Client: The target is a carboxymuconolactone decarboxylase family protein from the Vibrio harveyi group, or one domain of it: MKEFGSLSERQRELISLNVANYNQCHYCVSGHTFSAKRIGLTLEECSDAQRGIAEDSGEQAMLFLSRTILERKGNISQDDIELAFYNGLTENQIIQVCAWTALNTFSNWVNNITKPKIDFPKIDII

The starting minibinder has 94 residues: MELTEEQKKQLRELMKIVHAKLEEKIDELAEKLDDKPDGNLKEALSELASAFDEVVEEVLDEVDDIAGNPPIVLIILIQMLQPLVEFLKKFAKQ

Predicted structure:
Amino acid sequence: MKEFGSLSERQRELISLNVANYNQCHYCVSGHTFSAKRIGLTLEECSDAQRGIAEDSGEQAMLFLSRTILERKGNISQDDIELAFYNGLTENQIIQVCAWTALNTFSNWVNNITKPKIDFPKIDII
Amino acid sequence: MELTEEQKKQLRELMKIVHAKLEEKIDELAEKLDDKPDGNLKEALSELASAFDEVVEEVLDEVDDIAGNPPIVLIILIQMLQPLVEFLKKFAKQ
Repeated sequence: MKEFGSLSERQRELISLNVANYNQCHYCVSGHTFSAKRIGLTLEECSDAQRGIAEDSGEQAMLFLSRTILERKGNISQDDIELAFYNGLTENQIIQVCAWTALNTFSNWVNNITKPKIDFPKIDII
Repeated sequence: MELTEEQKKQLRELMKIVHAKLEEKIDELAEKLDDKPDGNLKEALSELASAFDEVVEEVLDEVDDIAGNPPIVLIILIQMLQPLVEFLKKFAKQ
């Protein structure tokens, strides 16, 4: 059960919340908070993830990289990549953060267009 | 942009299919990088972008085999996925 080259379920949810906040997807923020609570994340952790904040330094580095990718629309610099390595992310983790950020952006956009009814507890976008 | 409720359901169902296929490719790439680290981040990102392209092609082929596919739902799907592929290609470059 080593997570050496991949993101844990927890880490994926943190990134999903950060991305959903960035893309302003109310349905996604609510849905990911619901899923995250099922796997043991607190509401505080979910709120912090929306803000791009995590207590664990490695998870903080993942959220920071995810937000940087979004803000630069993928056009990140060599310095940004070197900072991710410096902050302790592995090559695999950098790829996984990029992949999960892109995947969630796709889902956020579809949900923003289709505006499904929120059928889990509503969570505010921070 | 005002889709019918039926078109919204179709688009969300396609989204779920694409999501599952992309997640599978992402997991496969993670295992590949664990077993044989390339040490070339840009090449790994290009493989990710190619994987997204492959999923787009797979979904379009499956939908094209079903006669009478609604063009608007497919157009929207393509318009969402193509910028994501370009997004990843920009990340793979300097």

Where do they meet?

Consultant: Three binder helices lie against a mostly helical target surface. Its nonpolar middle includes the target's Ile95, Ala99, Ala102, Leu103, Phe106 and Val110, bordered by Arg12, Lys73, Asn92 and Thr114. Nothing here comes from an assay: all structures and binding effects are model predictions.

Client: Does binding rise with aspartate in place of the binder's Glu23?

Consultant: No, it is predicted to fall. On the first helix, Glu23 forms a salt bridge with the target's Arg12 and rests against its Trp100. Aspartate keeps the charge but is one carbon shorter, apparently too short: the bridge disappears and Trp100 is only grazed. The starting design remains the parent sequence.

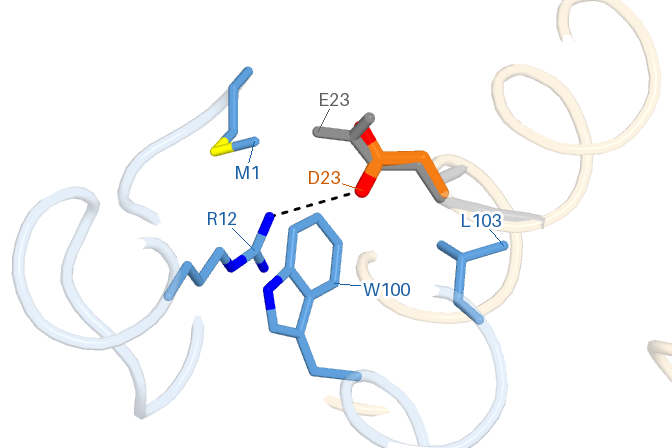
Aspartate in place of Glu23 near the target's Arg12 and Trp100, with the old side chain gray, the new one orange and target residues blue. The close-ups each come from a single predicted structure, whose polar contacts are dashed; some don't hold up in repeat predictions, and the text doesn't count them.

Client: In your view, does aspartate in place of Ala30 make the binder stick better?

Consultant: No, predicted binding stays roughly where it was. This first-helix position trades a backbone hydrogen bond to the target's Asn92 for hydrogen bonds to its Ser6, while the binder's Leu29 loses the target's Ile95. Gains and losses may cancel, and the parent sequence stands.

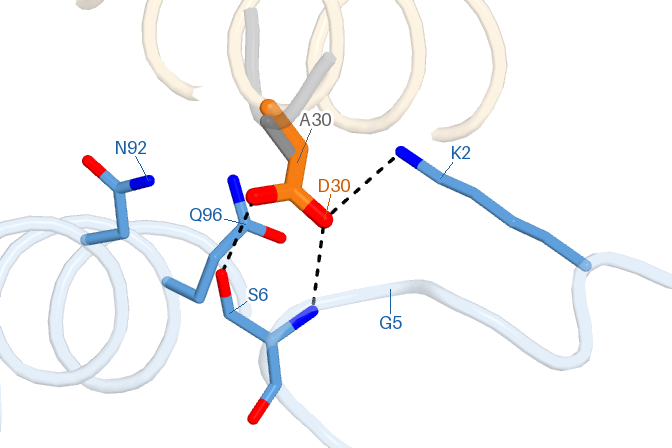
Aspartate in place of Ala30, near the target's Ser6, Asn92 and Gln96.

Client: With arginine in place of Lys8 and tyrosine in place of Phe87, do we lose affinity?

Consultant: No, modelled affinity is kept. Arginine on the first helix meets the target's Thr114 just as lysine does. Tyrosine on the third keeps the target's Lys73 and Gly74 but loses its Ile69. These conservative replacements bring no advantage together, and neither is adopted.

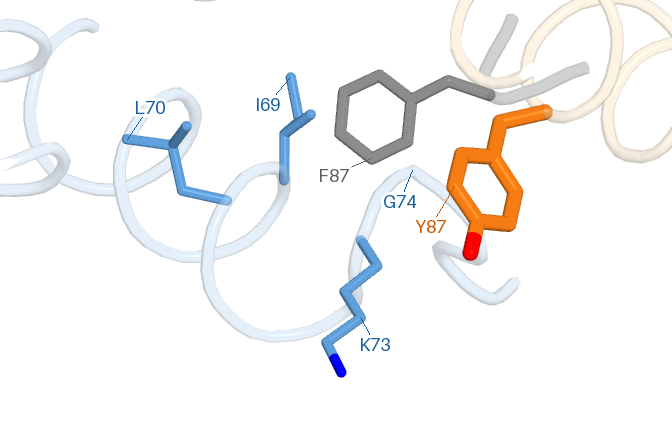
Tyrosine in place of Phe87, near the target's Ile69, Lys73 and Gly74.

Client: Characterise the outcome of isoleucine in place of Met80 with asparagine in place of Gln94.

Consultant: Improved binding is predicted, and this variant becomes the parent sequence. Ile80, on the third helix, gives up the target's Val110 but holds its Phe106, Trp109 and Ile113. At the binder's tip, Asn94 hydrogen-bonds to the target's Asn75, which glutamine only brushes. A stiffer nonpolar side chain or the new bond could be responsible.

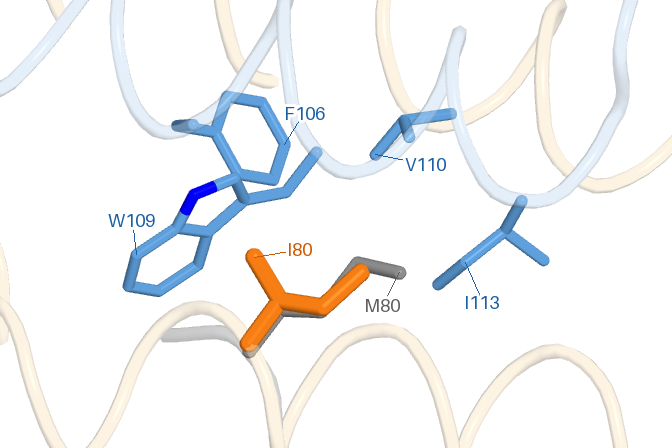
Isoleucine in place of Met80, near the target's Phe106, Trp109, Val110 and Ile113.

Client: Does tyrosine in place of Asp27 weaken or strengthen binding?

Consultant: Neither; the prediction is steady. Uncharged tyrosine loses this first-helix position's salt bridge to the target's Arg12, and the binder's Glu23 loses its bridge too. The contacts don't explain why this costs so little, and they caution against blaming the Glu23 result on a bridge alone. Asp27 stays.

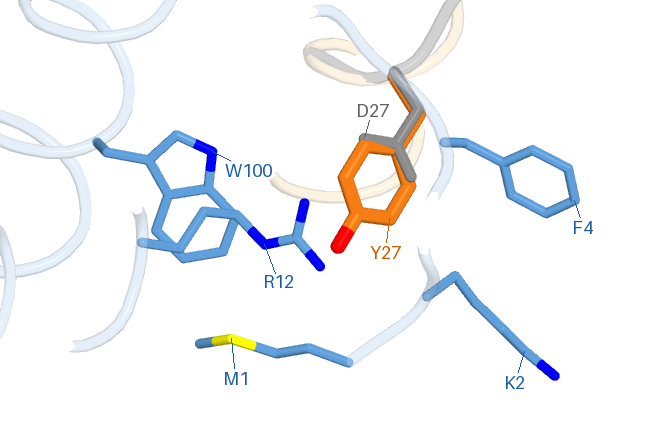
Tyrosine in place of Asp27, near the target's Arg12 and Trp100.

Client: Is asparagine in place of Asp34, with isoleucine in place of Phe87, a neutral change?

Consultant: No, it is predicted to be beneficial, and both enter the parent sequence. Asn34, on the first helix, keeps the hydrogen bond to the target's Asn92 while shedding a charge. The smaller Ile87 retains only the target's Lys73, releasing Ile69, Gly74 and Ala102. The contacts don't explain the gain, and neither replacement can take sole credit.

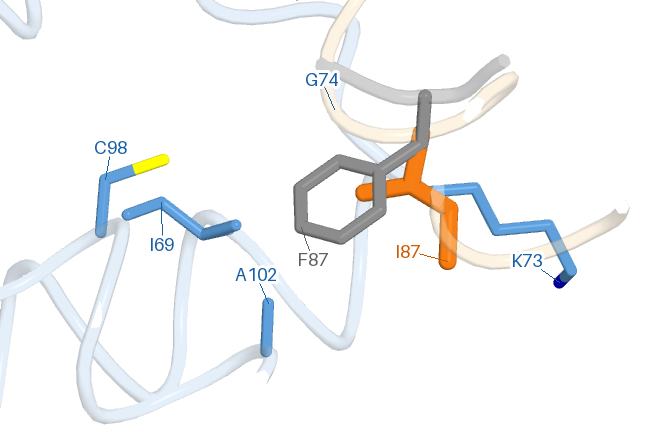
Isoleucine in place of Phe87, near the target's Ile69, Lys73, Gly74 and Ala102.

Client: Does binding rise with alanine in place of Leu22 and serine in place of Ala30?

Consultant: No, computed binding falls, so both are dropped. On the first helix, Ser30 adds a hydrogen bond to the target's Asn92 but loses its Gly5. Ala22 still touches the target's Leu103, though with much less side chain. Thinner nonpolar packing may outweigh the added bond.

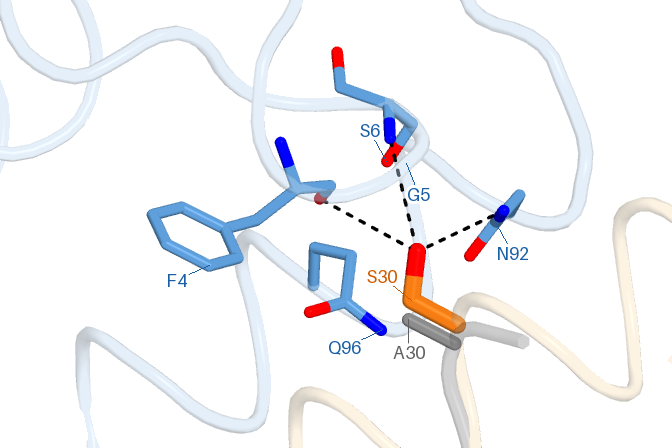
Serine in place of Ala30, near the target's Gly5, Asn92 and Gln96.

Client: Would lysine in place of Leu3 help the binder stick?

Consultant: No, it makes predicted binding far worse, and leucine stays. Leu3, in the binder's opening loop, only skims the target's Ile113, and lysine finds no lasting contact. So small a loss doesn't explain the drop; perhaps leucine supports the binder's own fold.

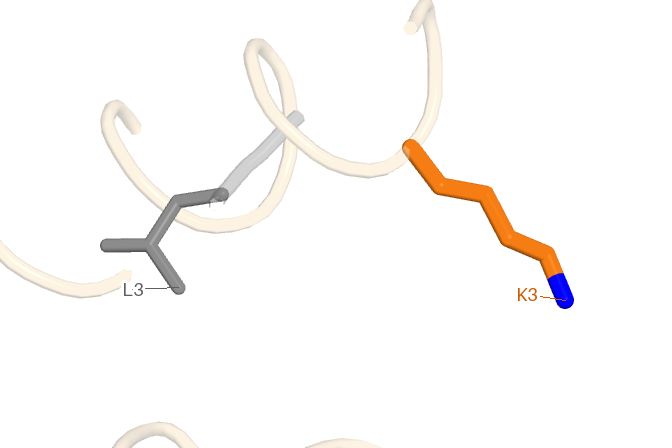
Lysine in place of Leu3, with the old binder laid onto the new pose and no target residue close enough to draw.

Client: If we put aspartate in place of Ala30 in the current parent sequence, do we lose affinity?

Consultant: No, we are predicted to gain it, and Asp30 is carried forward. Its carboxylate suits the target's Ser6, hydrogen-bonding to side chain and backbone, while contact with the target's Gln96 persists. Those bonds also appear in the earlier, neutral variant, so their value seems to depend on the surrounding sequence. This time the binder's Leu33 loses the target's Asn92.

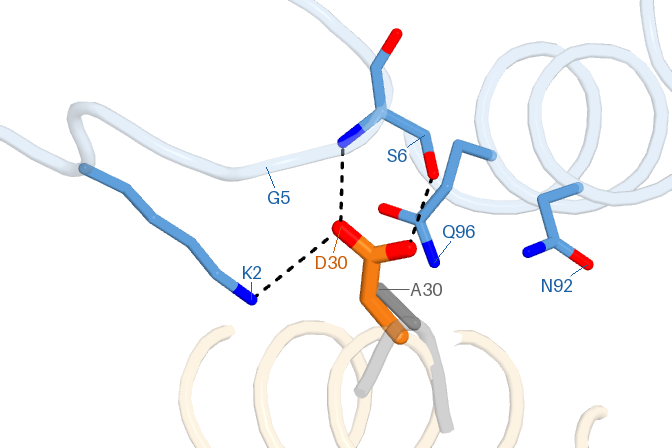
Aspartate in place of Ala30, near the target's Gly5, Ser6 and Gln96.

Client: Characterise lysine in place of Met15 with aspartate in place of Asn40.

Consultant: Essentially unchanged binding is expected, and neither is kept. Lys15, on the first helix, loses the target's Ser107 but still lies against its Phe106 and Val110, probably because lysine's carbon chain can mimic methionine. Loop position 40 hardly reaches the target's Glu91 either way.

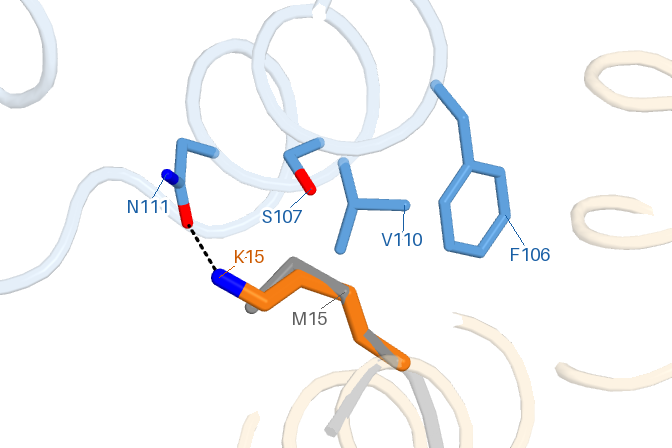
Lysine in place of Met15, near the target's Phe106, Ser107 and Val110.

Client: Does alanine in place of Ile26, with methionine in place of Asp30, weaken or strengthen binding?

Consultant: It weakens predicted binding greatly, so the parent sequence stands. Ile26 covers the target's Ala99 and Leu103, whereas alanine scarcely reaches Ala99. Met30 lies against the target's Asn92, Ile95 and Gln96 but forfeits the bonds to Ser6. Both salt bridges to the target's Arg12 also vanish. The first helix thus loses nonpolar and polar anchors together, and either could matter.

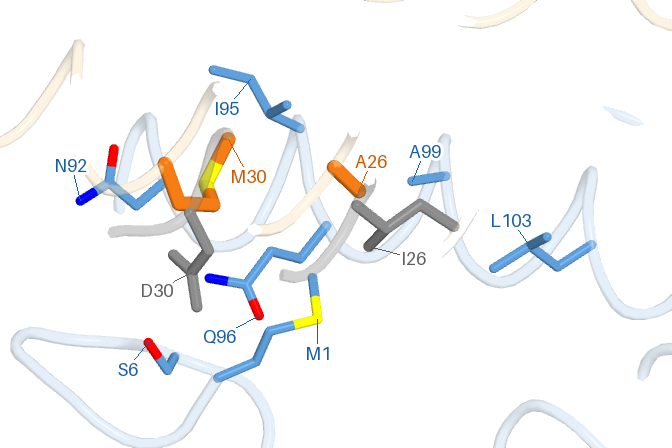
Methionine in place of Asp30 and alanine in place of Ile26, near the target's Ser6, Gln96, Ala99 and Leu103.

Client: Is arginine in place of Glu31, with phenylalanine in place of Leu84, neutral?

Consultant: No, it is modelled as highly detrimental and is discarded. Position 31, on the first helix, is marginal to the interface with either charge. Phe84 keeps the target's Thr105, Phe106 and Trp109 and adds Ala102, but farther along the third helix, the binder's Lys90 and Phe91 lose contact with the target's Gly74. The ring may wedge that helix away, though the charge reversal could contribute.

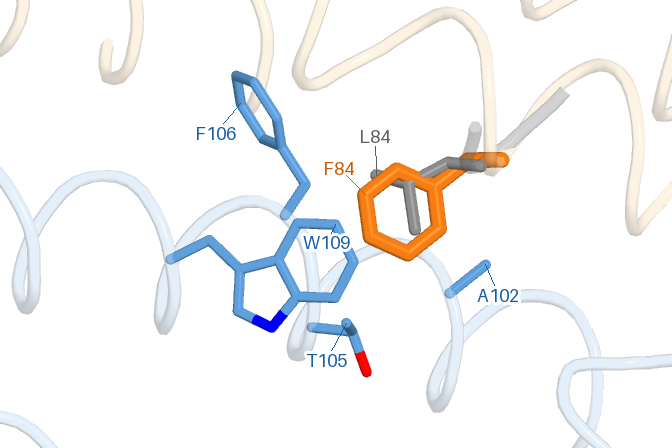
Phenylalanine in place of Leu84, near the target's Ala102, Thr105, Phe106 and Trp109.

Client: Does binding rise with glutamine in place of the binder's Arg12?

Consultant: No, the prediction stays flat, and arginine remains. On the first helix, glutamine still hydrogen-bonds to the target's Thr114, losing its Pro116 but bonding to its Asn111. Hydrogen bonding seems to matter more here than charge.

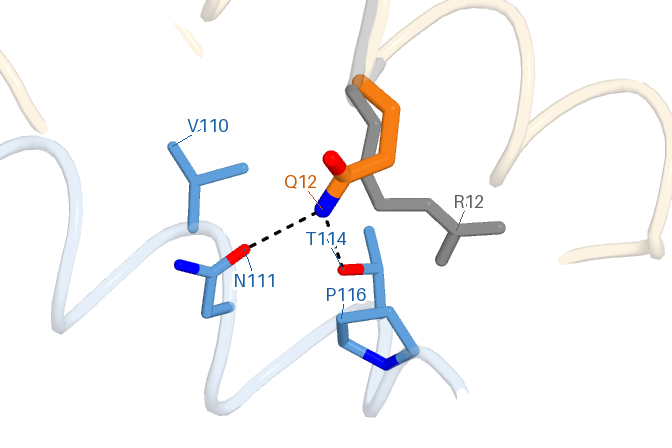
Glutamine in place of the binder's Arg12, near the target's Asn111, Thr114 and Pro116.

Client: Do arginine in place of Val18 and glutamate in place of Ile87 make it stick better?

Consultant: No, predicted binding is far worse, and both are rejected. Val18, on the first helix, touches the target's Phe106, and Ile87 touches its Lys73. The variant cannot be placed reliably, so its contacts are unknown. Burying a charge beside Phe106 is one plausible penalty.

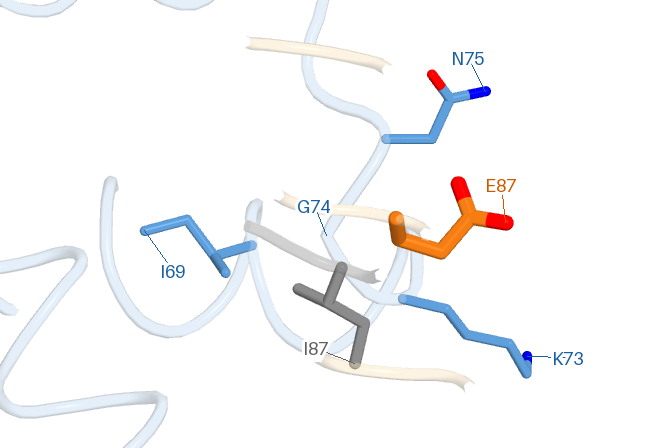
Glutamate in place of Ile87, near the target's Ile69, Lys73 and Gly74.

Client: With lysine in place of Leu77 and asparagine in place of Leu88, do we lose affinity?

Consultant: Yes, computed affinity falls sharply, so the leucines stay. From the third helix, they meet the target's Phe106 and Ala102 respectively. Neither polar replacement holds a stable contact, and the binder shifts position, suggesting that this nonpolar surface needs nonpolar partners.

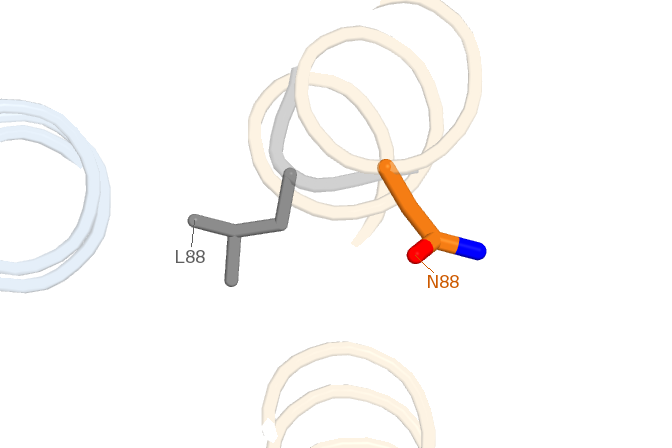
Asparagine in place of Leu88, with the old binder laid onto the new pose and no target residue close enough to draw.

Client: Characterise asparagine in place of Lys90.

Consultant: Predicted binding is about the same, and lysine is retained. Late in the third helix, asparagine keeps the target's Gly74, adds its Asn75 and hydrogen-bonds to its Lys73 backbone. A bond at this edge may do little more than replace one to water.

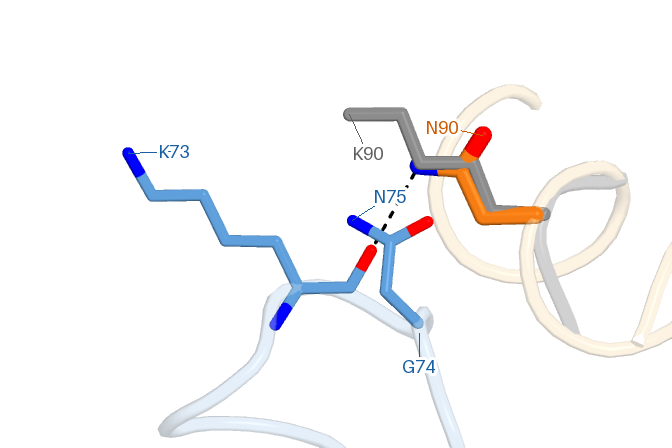
Asparagine in place of Lys90, near the target's Lys73, Gly74 and Asn75.

Client: Does histidine in place of Leu11, with glutamine in place of Asn94, weaken or strengthen binding?

Consultant: It weakens binding greatly in the model, and neither is kept. On the first helix, the more polar histidine retains the target's Thr114 but loses its Val110. Gln94 rests on the target's Ile76, which Asn94 now only brushes. Lost nonpolar packing is a likely cause, but restoring glutamine may also cost something.

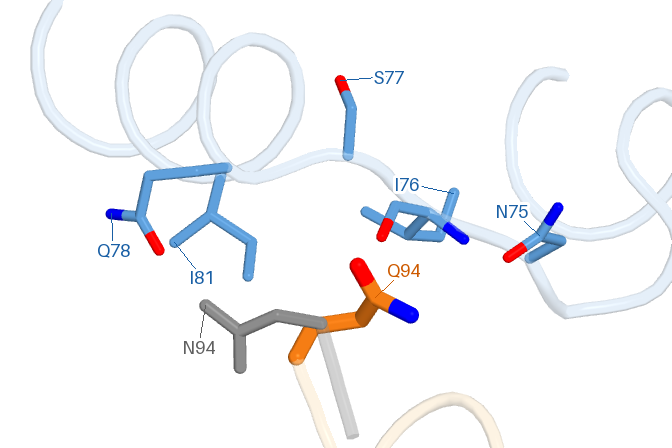
Glutamine in place of Asn94, near the target's Asn75, Ile76 and Gln78.

Client: Which design comes out best?

Consultant: The one carrying Asp30, Asn34, Ile80, Ile87 and Asn94, with a confidently modelled interface and far better predicted binding than the start: MELTEEQKKQLRELMKIVHAKLEEKIDELDEKLNDKPDGNLKEALSELASAFDEVVEEVLDEVDDIAGNPPIVLIILIQILQPLVEILKKFAKN

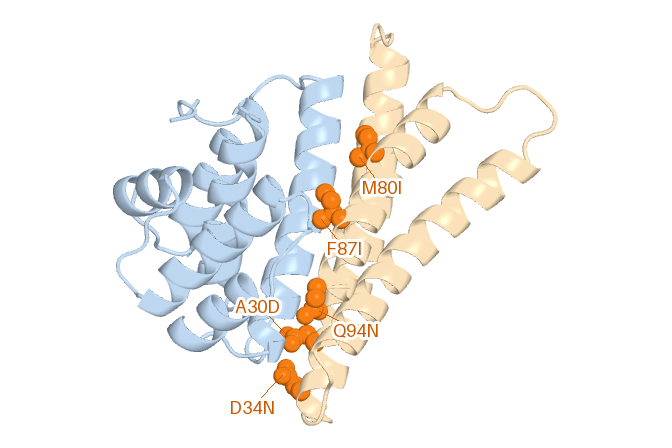
The final complex, with the target pale blue, the binder pale orange and side chains that differ from the start as orange spheres.

Client: What does this target want from a binder?

Consultant: The predictions favor nonpolar side chains along the target's central surface. The binder's Leu11, Val18, Leu77, Ile80, Leu81 and Leu84 cover the region around the target's Phe106 and Val110. The binder's Leu22, Ile26 and Leu88 meet the target's Ala99, Ala102 and Leu103, while its Leu41, Leu45 and Phe91 pack around the target's Ile95 and Cys98.

At the rim, they favor Asp30 facing the target's Ser6, Asn34 facing its Asn92, glutamate over aspartate at binder position 23, and a hydrogen-bonding residue facing the target's Thr114. Binder positions 8, 15, 27, 40 and 90 look tolerant.

They disfavor lysine at binder position 3 and, on evidence from paired replacements, shrinking Leu22 or Ile26, enlarging Leu84, or putting polar groups at positions 11, 18, 77 and 88.